Side-chain substitutions in a minibinder against a Parabacteroides HU protein

A phenylalanine on a helix of the target, an HU family DNA-binding protein from Parabacteroides, is met by both the first and third helices of an 84-residue minibinder. Around it lies a largely hydrophobic surface with polar and charged edges.

Target sequence: MNKTDLVNALAEKMGIPQYKSRQFLNAFQDVLKDSLGQEAIVLQGFGTFEPWKQTERQGRNPRTGIPCMIEARTSVKFKPGKFLLKALNTHDK

Starting binder sequence: QSPSAKRNRDRMARVAALTFEAVLGISMLKKIGDPKSKESKKLKRKTLRILRTARRLAKLLIKKKGGAAQFLYEFNDMLIKKLQ

Modelled complex:
Amino acid sequence: MNKTDLVNALAEKMGIPQYKSRQFLNAFQDVLKDSLGQEAIVLQGFGTFEPWKQTERQGRNPRTGIPCMIEARTSVKFKPGKFLLKALNTHDK
Amino acid sequence: QSPSAKRNRDRMARVAALTFEAVLGISMLKKIGDPKSKESKKLKRKTLRILRTARRLAKLLIKKKGGAAQFLYEFNDMLIKKLQ
Repeated sequence: MNKTDLVNALAEKMGIPQYKSRQFLNAFQDVLKDSLGQEAIVLQGFGTFEPWKQTERQGRNPRTGIPCMIEARTSVKFKPGKFLLKALNTHDK
Repeated sequence: QSPSAKRNRDRMARVAALTFEAVLGISMLKKIGDPKSKESKKLKRKTLRILRTARRLAKLLIKKKGGAAQFLYEFNDMLIKKLQ
């Protein structure tokens, strides 16, 4: 499922035009981009997008074994909520 | 970053999260199917409350035309009118 497929599915669920569904998904993505560097985003009844900040640290180049600094970075983890996990693990697949 | 900028970013994230929760409510209302059941009426009331909260918060965040706050205000308003 790509972005266009998701836009179309959301439009059907909400009973709205596809272009309004696309505008919503775009706005939602923009909010995530602006906020996830600073805080988690909790989607009640679904799950949590959580920022994962790794500070600069010493490591080793795996090819050479030479010590190097691994730069600071921010990643994102998604933690599924209990409702979503229950829906994914039903025997009715 | 300034405290007011952080507060506005946090509020914007809340508007998006509330809107998503309301979309889940609309999807559930369609799944239930019977608009006159006690379950449907209760969920509809809750969903409208969430939409109105998101609309009000989005309105407070509007700084200029064409921004994300303006769109989310109008989007929640549209969903209220469809759901009422």

That residue is target Phe24, which touches binder Thr19 in helix 1 and Phe71, Leu72 and Phe75 in helix 3. Binder helix 1 also covers target Phe28, Val31, Leu43 and Phe46, while helix 3 extends over target Met14, Gly15 and Ile16.

All structures and changes in binding described here are computed, and none has been checked by experiment. Each mutant carries one substitution in the baseline, meaning the best design so far, which at first is the starting binder.

Mutant 1. Binder Phe75, in helix 3, rests against target Met14, Ile16 and Phe24. What does Phe75Met do? Prediction: The mutant is far inferior to the baseline by the score. It has no reliable modelled position on the target. Methionine is hydrophobic too, but its flexible chain probably cannot replace the broad face of a ring.

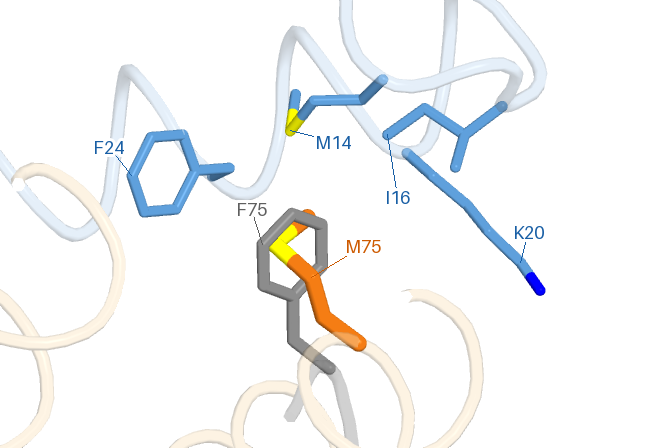
Phe75Met is shown with the old side chain in gray, the new one in orange, and target Met14, Ile16, Lys20 and Phe24 in blue. Here and below, any dashes link polar atoms that lie close in one sampled model; some don't hold up in repeat predictions, and the text doesn't count them.

Mutant 2. In binder helix 1, Ala13 only grazes target Val31 and Ser35. How does the larger side chain of Ala13Ile fare? Prediction: By the score it is far inferior, and the modelled complex is uncertain. The position may have little spare room, so that a branched side chain holds the helix away from the target.

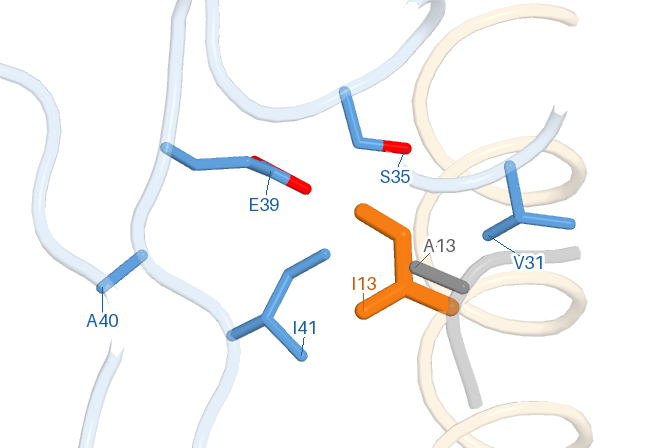
Ala13Ile is shown with target Val31, Ser35, Glu39, Ala40 and Ile41.

Mutant 3. Binder Phe20, in helix 1, sits against target Phe28, Leu43 and Phe46. What follows when Phe20Tyr adds a hydroxyl to its ring? Prediction: The result is far inferior by the score, with no dependable placement of the binder. A likely reason is the cost of burying a polar group among hydrophobic side chains that offer it no hydrogen bond.

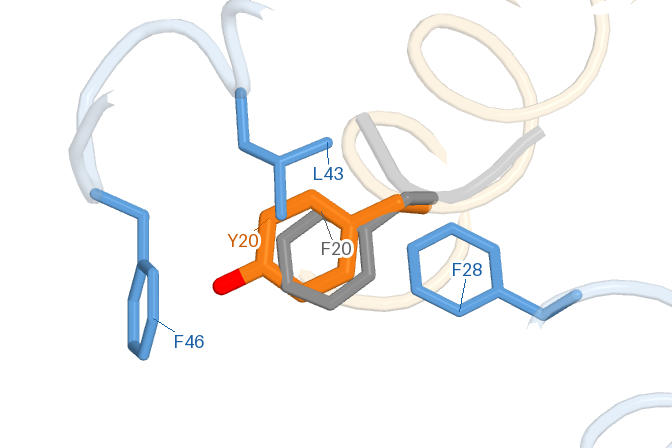
Phe20Tyr appears beside target Phe28, Leu43 and Phe46.

Mutant 4. Phe20Ile offers the same target cluster, Phe28, Leu43 and Phe46, an aliphatic side chain. How does it compare with the ring? Prediction: This mutant is also far inferior by the score. No trustworthy complex emerges. Hydrophobicity alone seems insufficient, as the shorter, branched isoleucine lacks the reach and flat shape of phenylalanine.

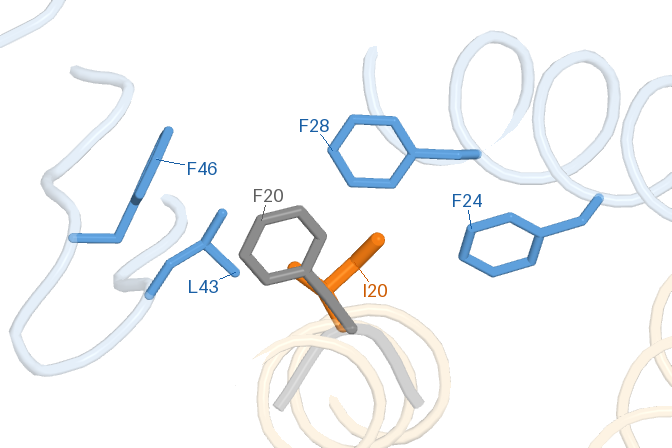
Phe20Ile is drawn with target Phe24, Phe28, Leu43 and Phe46.

Mutant 5. Near the end of helix 3, binder Lys82 lies against target Gly15 and Ile16 and hydrogen-bonds to the Gly15 backbone. What is the effect of Lys82Gly? Prediction: The mutant is inferior by the score, and its position on the target is unresolved. Glycine removes the side chain and tends to loosen helices, and either effect could contribute.

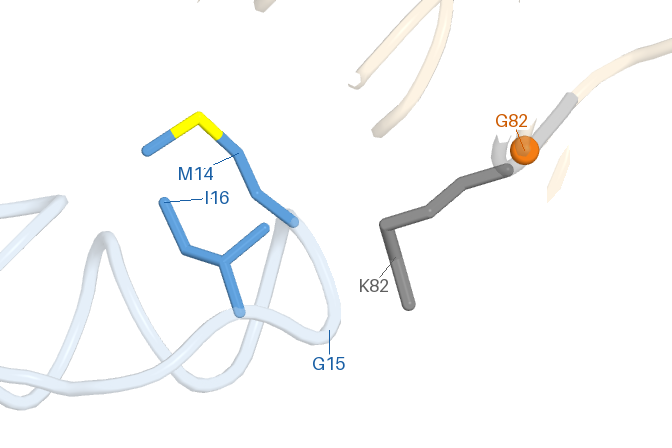
Lys82Gly is shown near target Met14, Gly15 and Ile16.

Mutant 6. Binder Met12, in helix 1, makes only glancing contact with target Val31. Where does Met12Tyr rank? Prediction: It is far inferior to the baseline by the score. There is no reliable complex from which to read a cause, though a rigid ring may fit less easily here than a flexible chain.

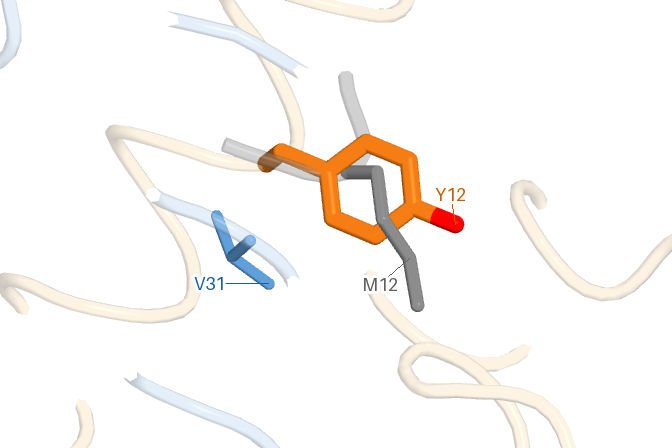
Met12Tyr appears with target Val31.

Mutant 7. Phe75Tyr keeps an aromatic ring where the binder meets target Met14, Ile16 and Phe24. What is the outcome? Prediction: By the score, the mutant is far inferior, and its binding arrangement is uncertain. Together with the methionine result, this suggests that the patch needs a ring and has no suitable place for an added hydroxyl.

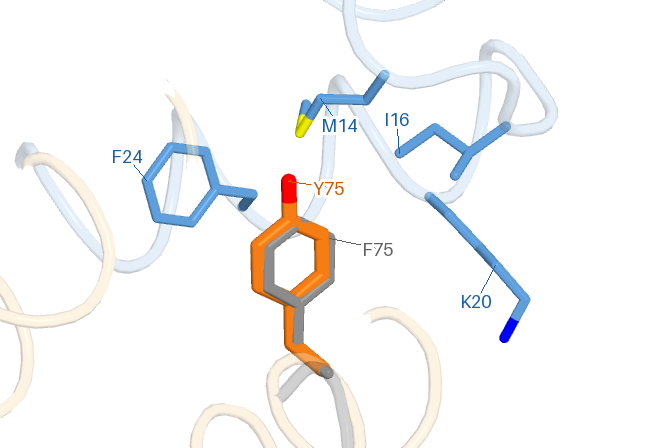
Phe75Tyr, overlaid on the baseline's pose, is shown with target Met14, Ile16, Lys20 and Phe24.

Mutant 8. Binder Leu79, in helix 3, brushes target Ile16. What happens when Leu79Glu puts a charge there? Prediction: The design is far inferior by the score and cannot be placed reliably on the target. A carboxylate may be costly beside this hydrophobic surface, even where the original contact is light.

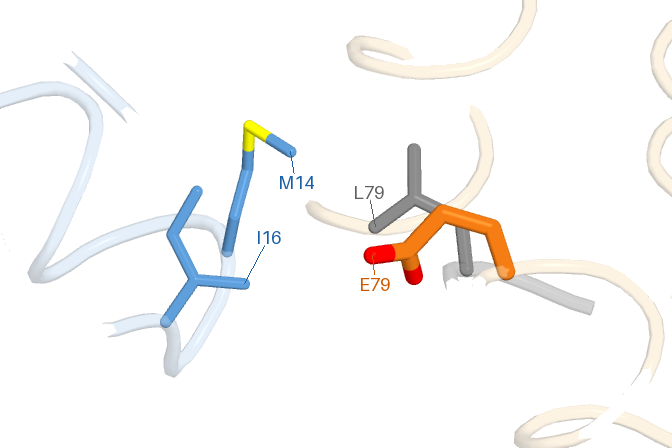
Leu79Glu is drawn beside target Met14 and Ile16.

Mutant 9. How does Phe75Leu fare, with a branched hydrocarbon replacing the binder ring that touches target Met14, Ile16 and Phe24? Prediction: It is far inferior by the score, again without a dependable complex. Methionine, tyrosine and leucine all fall short, which points to a need for the combined size, flatness and nonpolar character of phenylalanine.

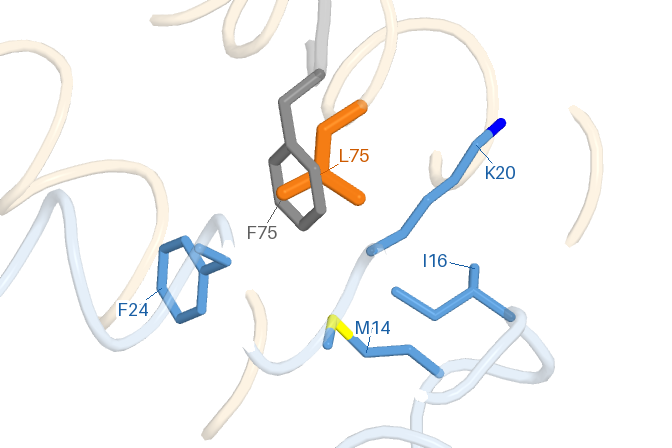
Phe75Leu appears with target Met14, Ile16, Lys20 and Phe24.

Mutant 10. Leucine suits helices better than isoleucine does. What does Phe20Leu do at the binder's contact with target Phe28, Leu43 and Phe46? Prediction: The mutant is far inferior by the score, and its placement remains unsettled. The difficulty at this position is therefore more likely side-chain fit than helix stability.

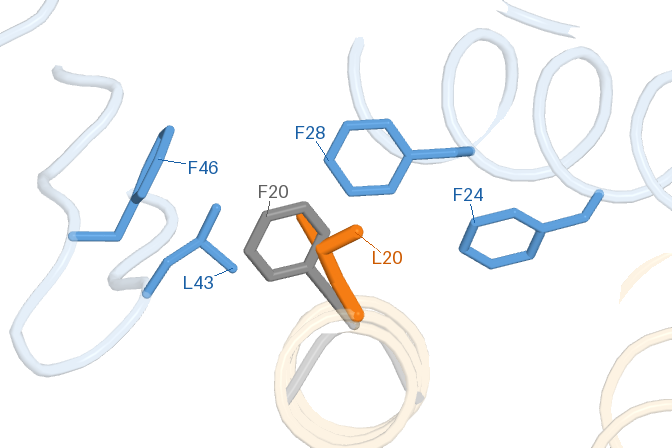
Phe20Leu is shown with target Phe24, Phe28, Leu43 and Phe46.

Mutant 11. Binder Leu24, one turn along helix 1 from Phe20, just reaches target Gln44. What comes of Leu24Met? Prediction: This mutant is far superior by the score and becomes the baseline. Met24 settles against target Gly45 and Phe46, although binder Glu21 loses its hydrogen bond to the target Gln44 backbone. The longer, unbranched chain probably reaches a surface that leucine cannot, extending the hydrophobic contact beside binder Phe20.

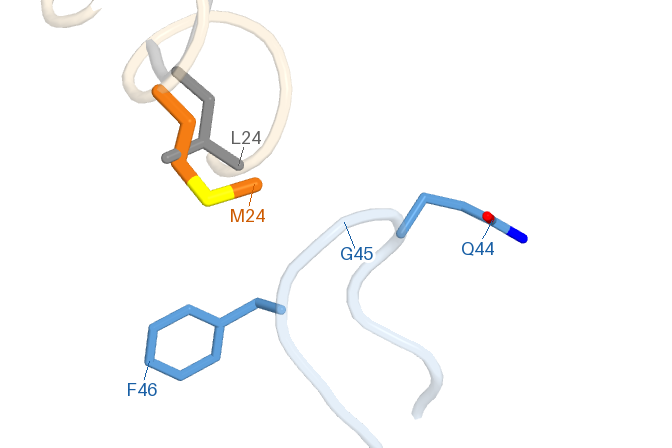
Leu24Met is drawn with target Gln44, Gly45 and Phe46.

Mutant 12. Binder Ile50, in helix 2, has no consistent contact with the target. Does Ile50Lys make a difference? Prediction: The mutant is superior by the score, so Lys50 is carried forward with Met24. The lysine only skims target Gln44, but binder Glu21 now touches target Leu43 and regains its hydrogen bond to the Gln44 backbone. The benefit may be indirect, perhaps with the positive charge helping to position the glutamate.

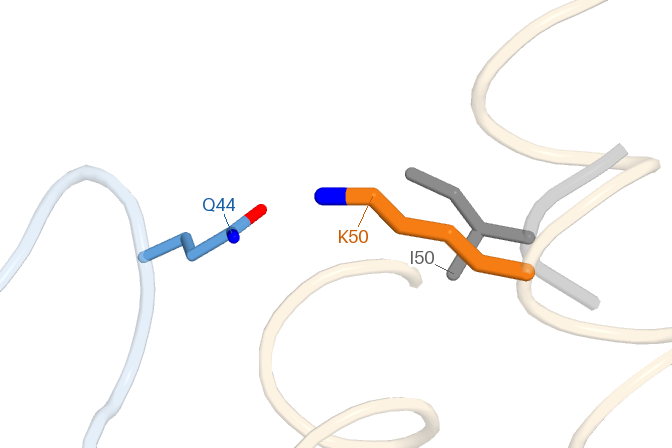
Ile50Lys appears with target Gln44.

Mutant 13. Binder Glu21, in helix 1, lies along target Leu43 and Gln44 and hydrogen-bonds to the latter's backbone. How does Glu21Leu compare? Prediction: By the score it is inferior, and Glu21 stays. Leucine touches the same target residues but cannot form the hydrogen bond, which suggests that the polar interaction is useful at this edge of the site.

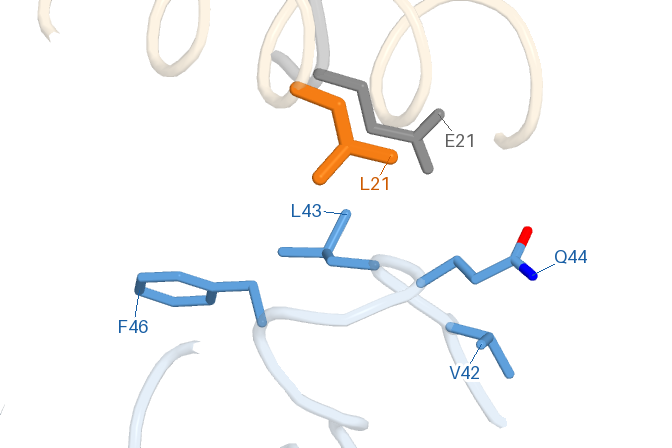
Glu21Leu is shown with target Val42, Leu43, Gln44 and Phe46.

Mutant 14. Binder Pro3, at the start of helix 1, makes no lasting contact with the target. What does Pro3His change? Prediction: The two designs are about level by the score, and the baseline is kept. Histidine does not engage the target either, which probably explains the tie. A contact between binder Ser27 and target Lys13 disappears at no evident cost.

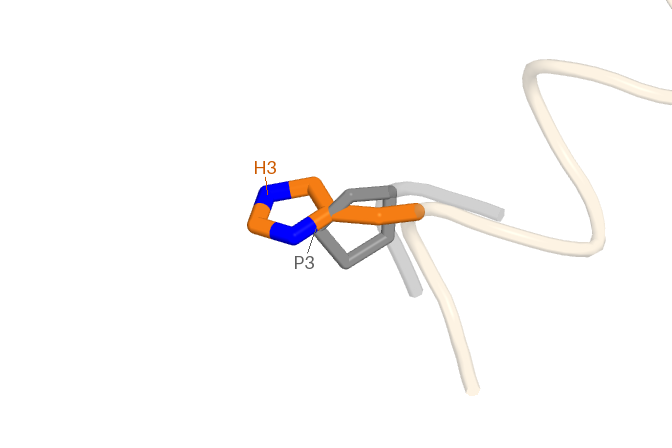
Pro3His is shown with no target residue near enough to be drawn.

Mutant 15. Leu79Tyr places a ring where the binder's leucine lightly touches target Ile16. How does this design rank? Prediction: It is far inferior by the score. Tyr79 contacts target Met14 and Ile16 and hydrogen-bonds to the Met14 backbone, but binder Lys30, Phe71 and Lys82 lose their packing against target Lys13, Ala27 and Gly15, respectively. The bulky ring may gain its local contacts by disturbing the wider fit.

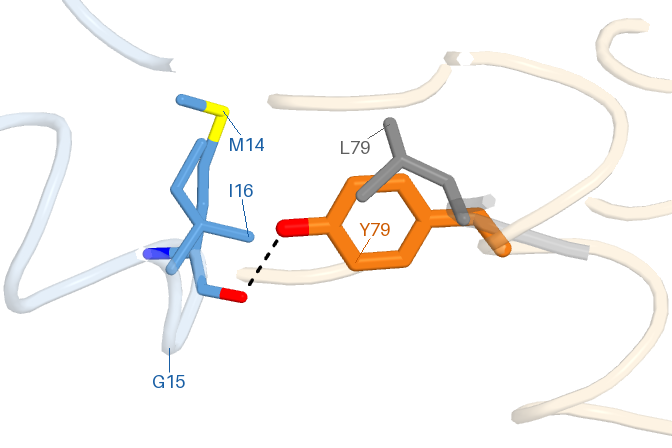
Leu79Tyr is drawn beside target Met14, Gly15 and Ile16.

Mutant 16. Binder Val23, in helix 1, leans on target Met14. What is the effect of Val23Met? Prediction: The mutant is superior by the score, and Met23 joins the baseline. It reaches target Leu10 and Phe24 as well as Met14. Elsewhere, binder Met12 gains packing against target Val31, and binder Ile26 against target Met14. Binder Ser27 and Lys30 stop packing against target Lys13, and Lys30 loses its hydrogen bond to the target Glu12 backbone. Better filling of the hydrophobic surface apparently outweighs these losses at the rim.

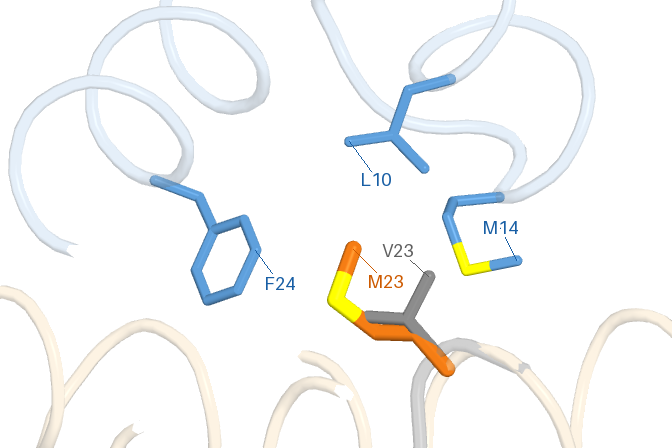
Val23Met appears with target Leu10, Met14 and Phe24.

Mutant 17. In this baseline, binder Phe20 still meets target Phe28, Leu43 and Phe46. What does Phe20Arg do? Prediction: By the score the mutant is far inferior, and no credible complex is modelled. Arginine has a flat end group, but its charge is probably ill suited to a cluster that seems to require a nonpolar ring.

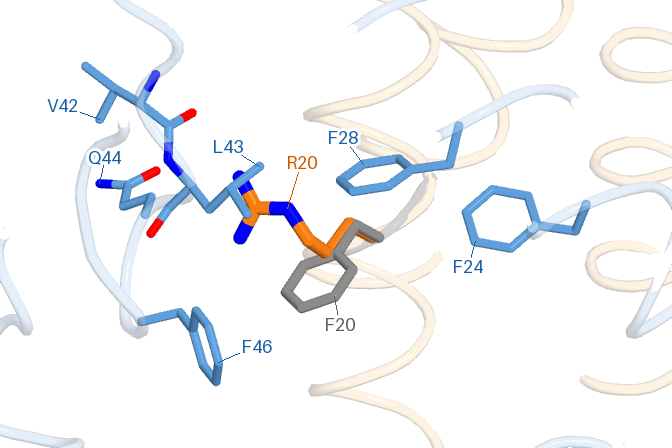
Phe20Arg, overlaid on the baseline's pose, is shown with target Phe24, Phe28, Val42, Leu43, Gln44 and Phe46.

Mutant 18. Binder Met78, in helix 3, rests on target Ile16 and Lys20. How does Met78Arg fare? Prediction: It is inferior by the score. Arg78 loses that packing and brings a positive charge close to target Lys20, while binder Lys82 shifts its packing from target Ile16 to Gly15. Repulsion and lost hydrophobic contact are both plausible causes.

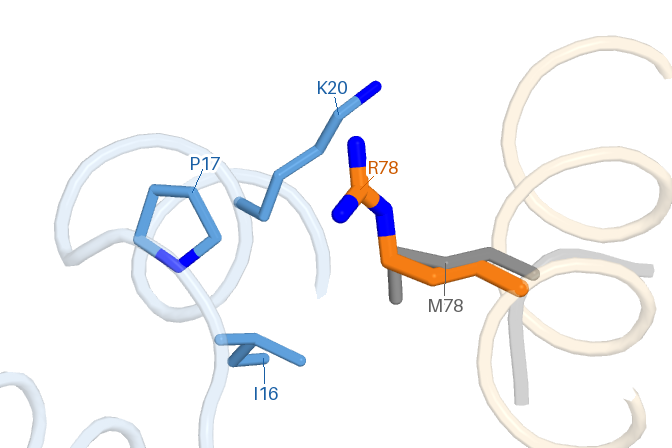
Met78Arg is drawn with target Ile16, Pro17 and Lys20.

Mutant 19. Binder Asp10, in helix 1, sits near target Glu39, which is also negative. What follows from reversing the charge with Asp10Arg? Prediction: The mutant is roughly equal to the baseline by the score and is not carried forward. Arg10 lies against Glu39 and forms a salt bridge with it, while binder Met12 loses its packing on target Val31. These changes may cancel, or a salt bridge exposed to water may simply add little.

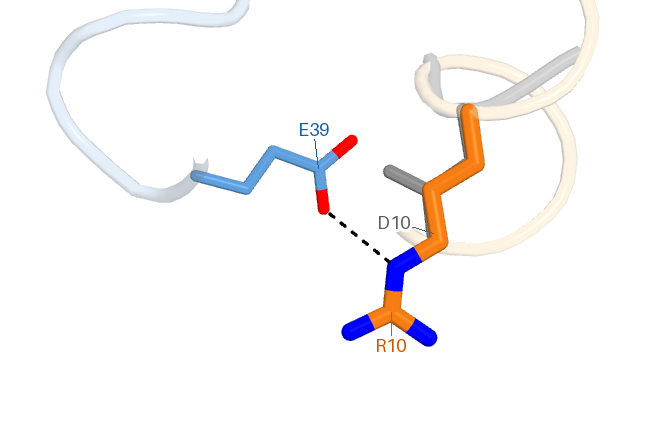
Asp10Arg appears beside target Glu39.

The best design overall is mutant 16, which combines Leu24Met, Ile50Lys and Val23Met. It is far superior to the starting binder by the score, and its interface is predicted with confidence.

Final binder sequence: QSPSAKRNRDRMARVAALTFEAMMGISMLKKIGDPKSKESKKLKRKTLRKLRTARRLAKLLIKKKGGAAQFLYEFNDMLIKKLQ

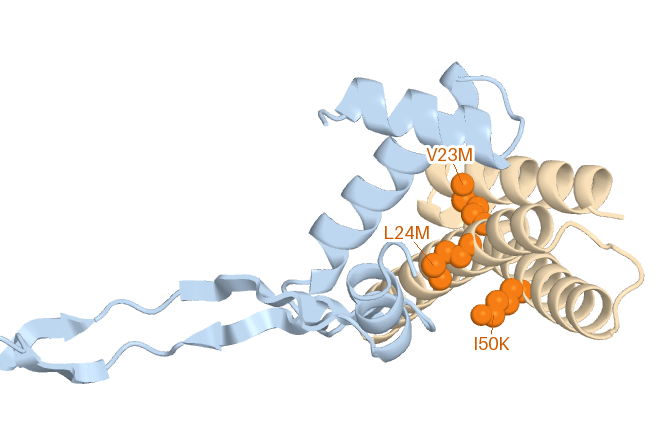
The whole final complex is shown with the target in pale blue, the binder in pale orange and the side chains that differ from the start as orange spheres.

Against this target, the predictions favor phenylalanine at binder position 20, facing target Phe28, Leu43 and Phe46, and at position 75, facing target Ile16 and Phe24. Every replacement tried at either position is far inferior. Nearby, they favor long, flexible hydrophobic side chains: binder Met23 against target Leu10, Met14 and Phe24, and binder Met24 against target Phe46.

Around this core, the predictions favor binder Glu21 and Lys82, which hydrogen-bond to the target backbone at Gln44 and Gly15, along with Lys50, whose help may be indirect. They also favor keeping the binder's small Ala13 and its nonpolar Met12, Met78 and Leu79.

The changes they weigh against in the binder are added bulk at positions 12 and 13, an acid or a large polar ring at 79, and a positive charge at 78 beside target Lys20. A light contact does not mean that a position is free to change, and a new hydrogen bond or salt bridge need not improve predicted binding when packing is lost elsewhere.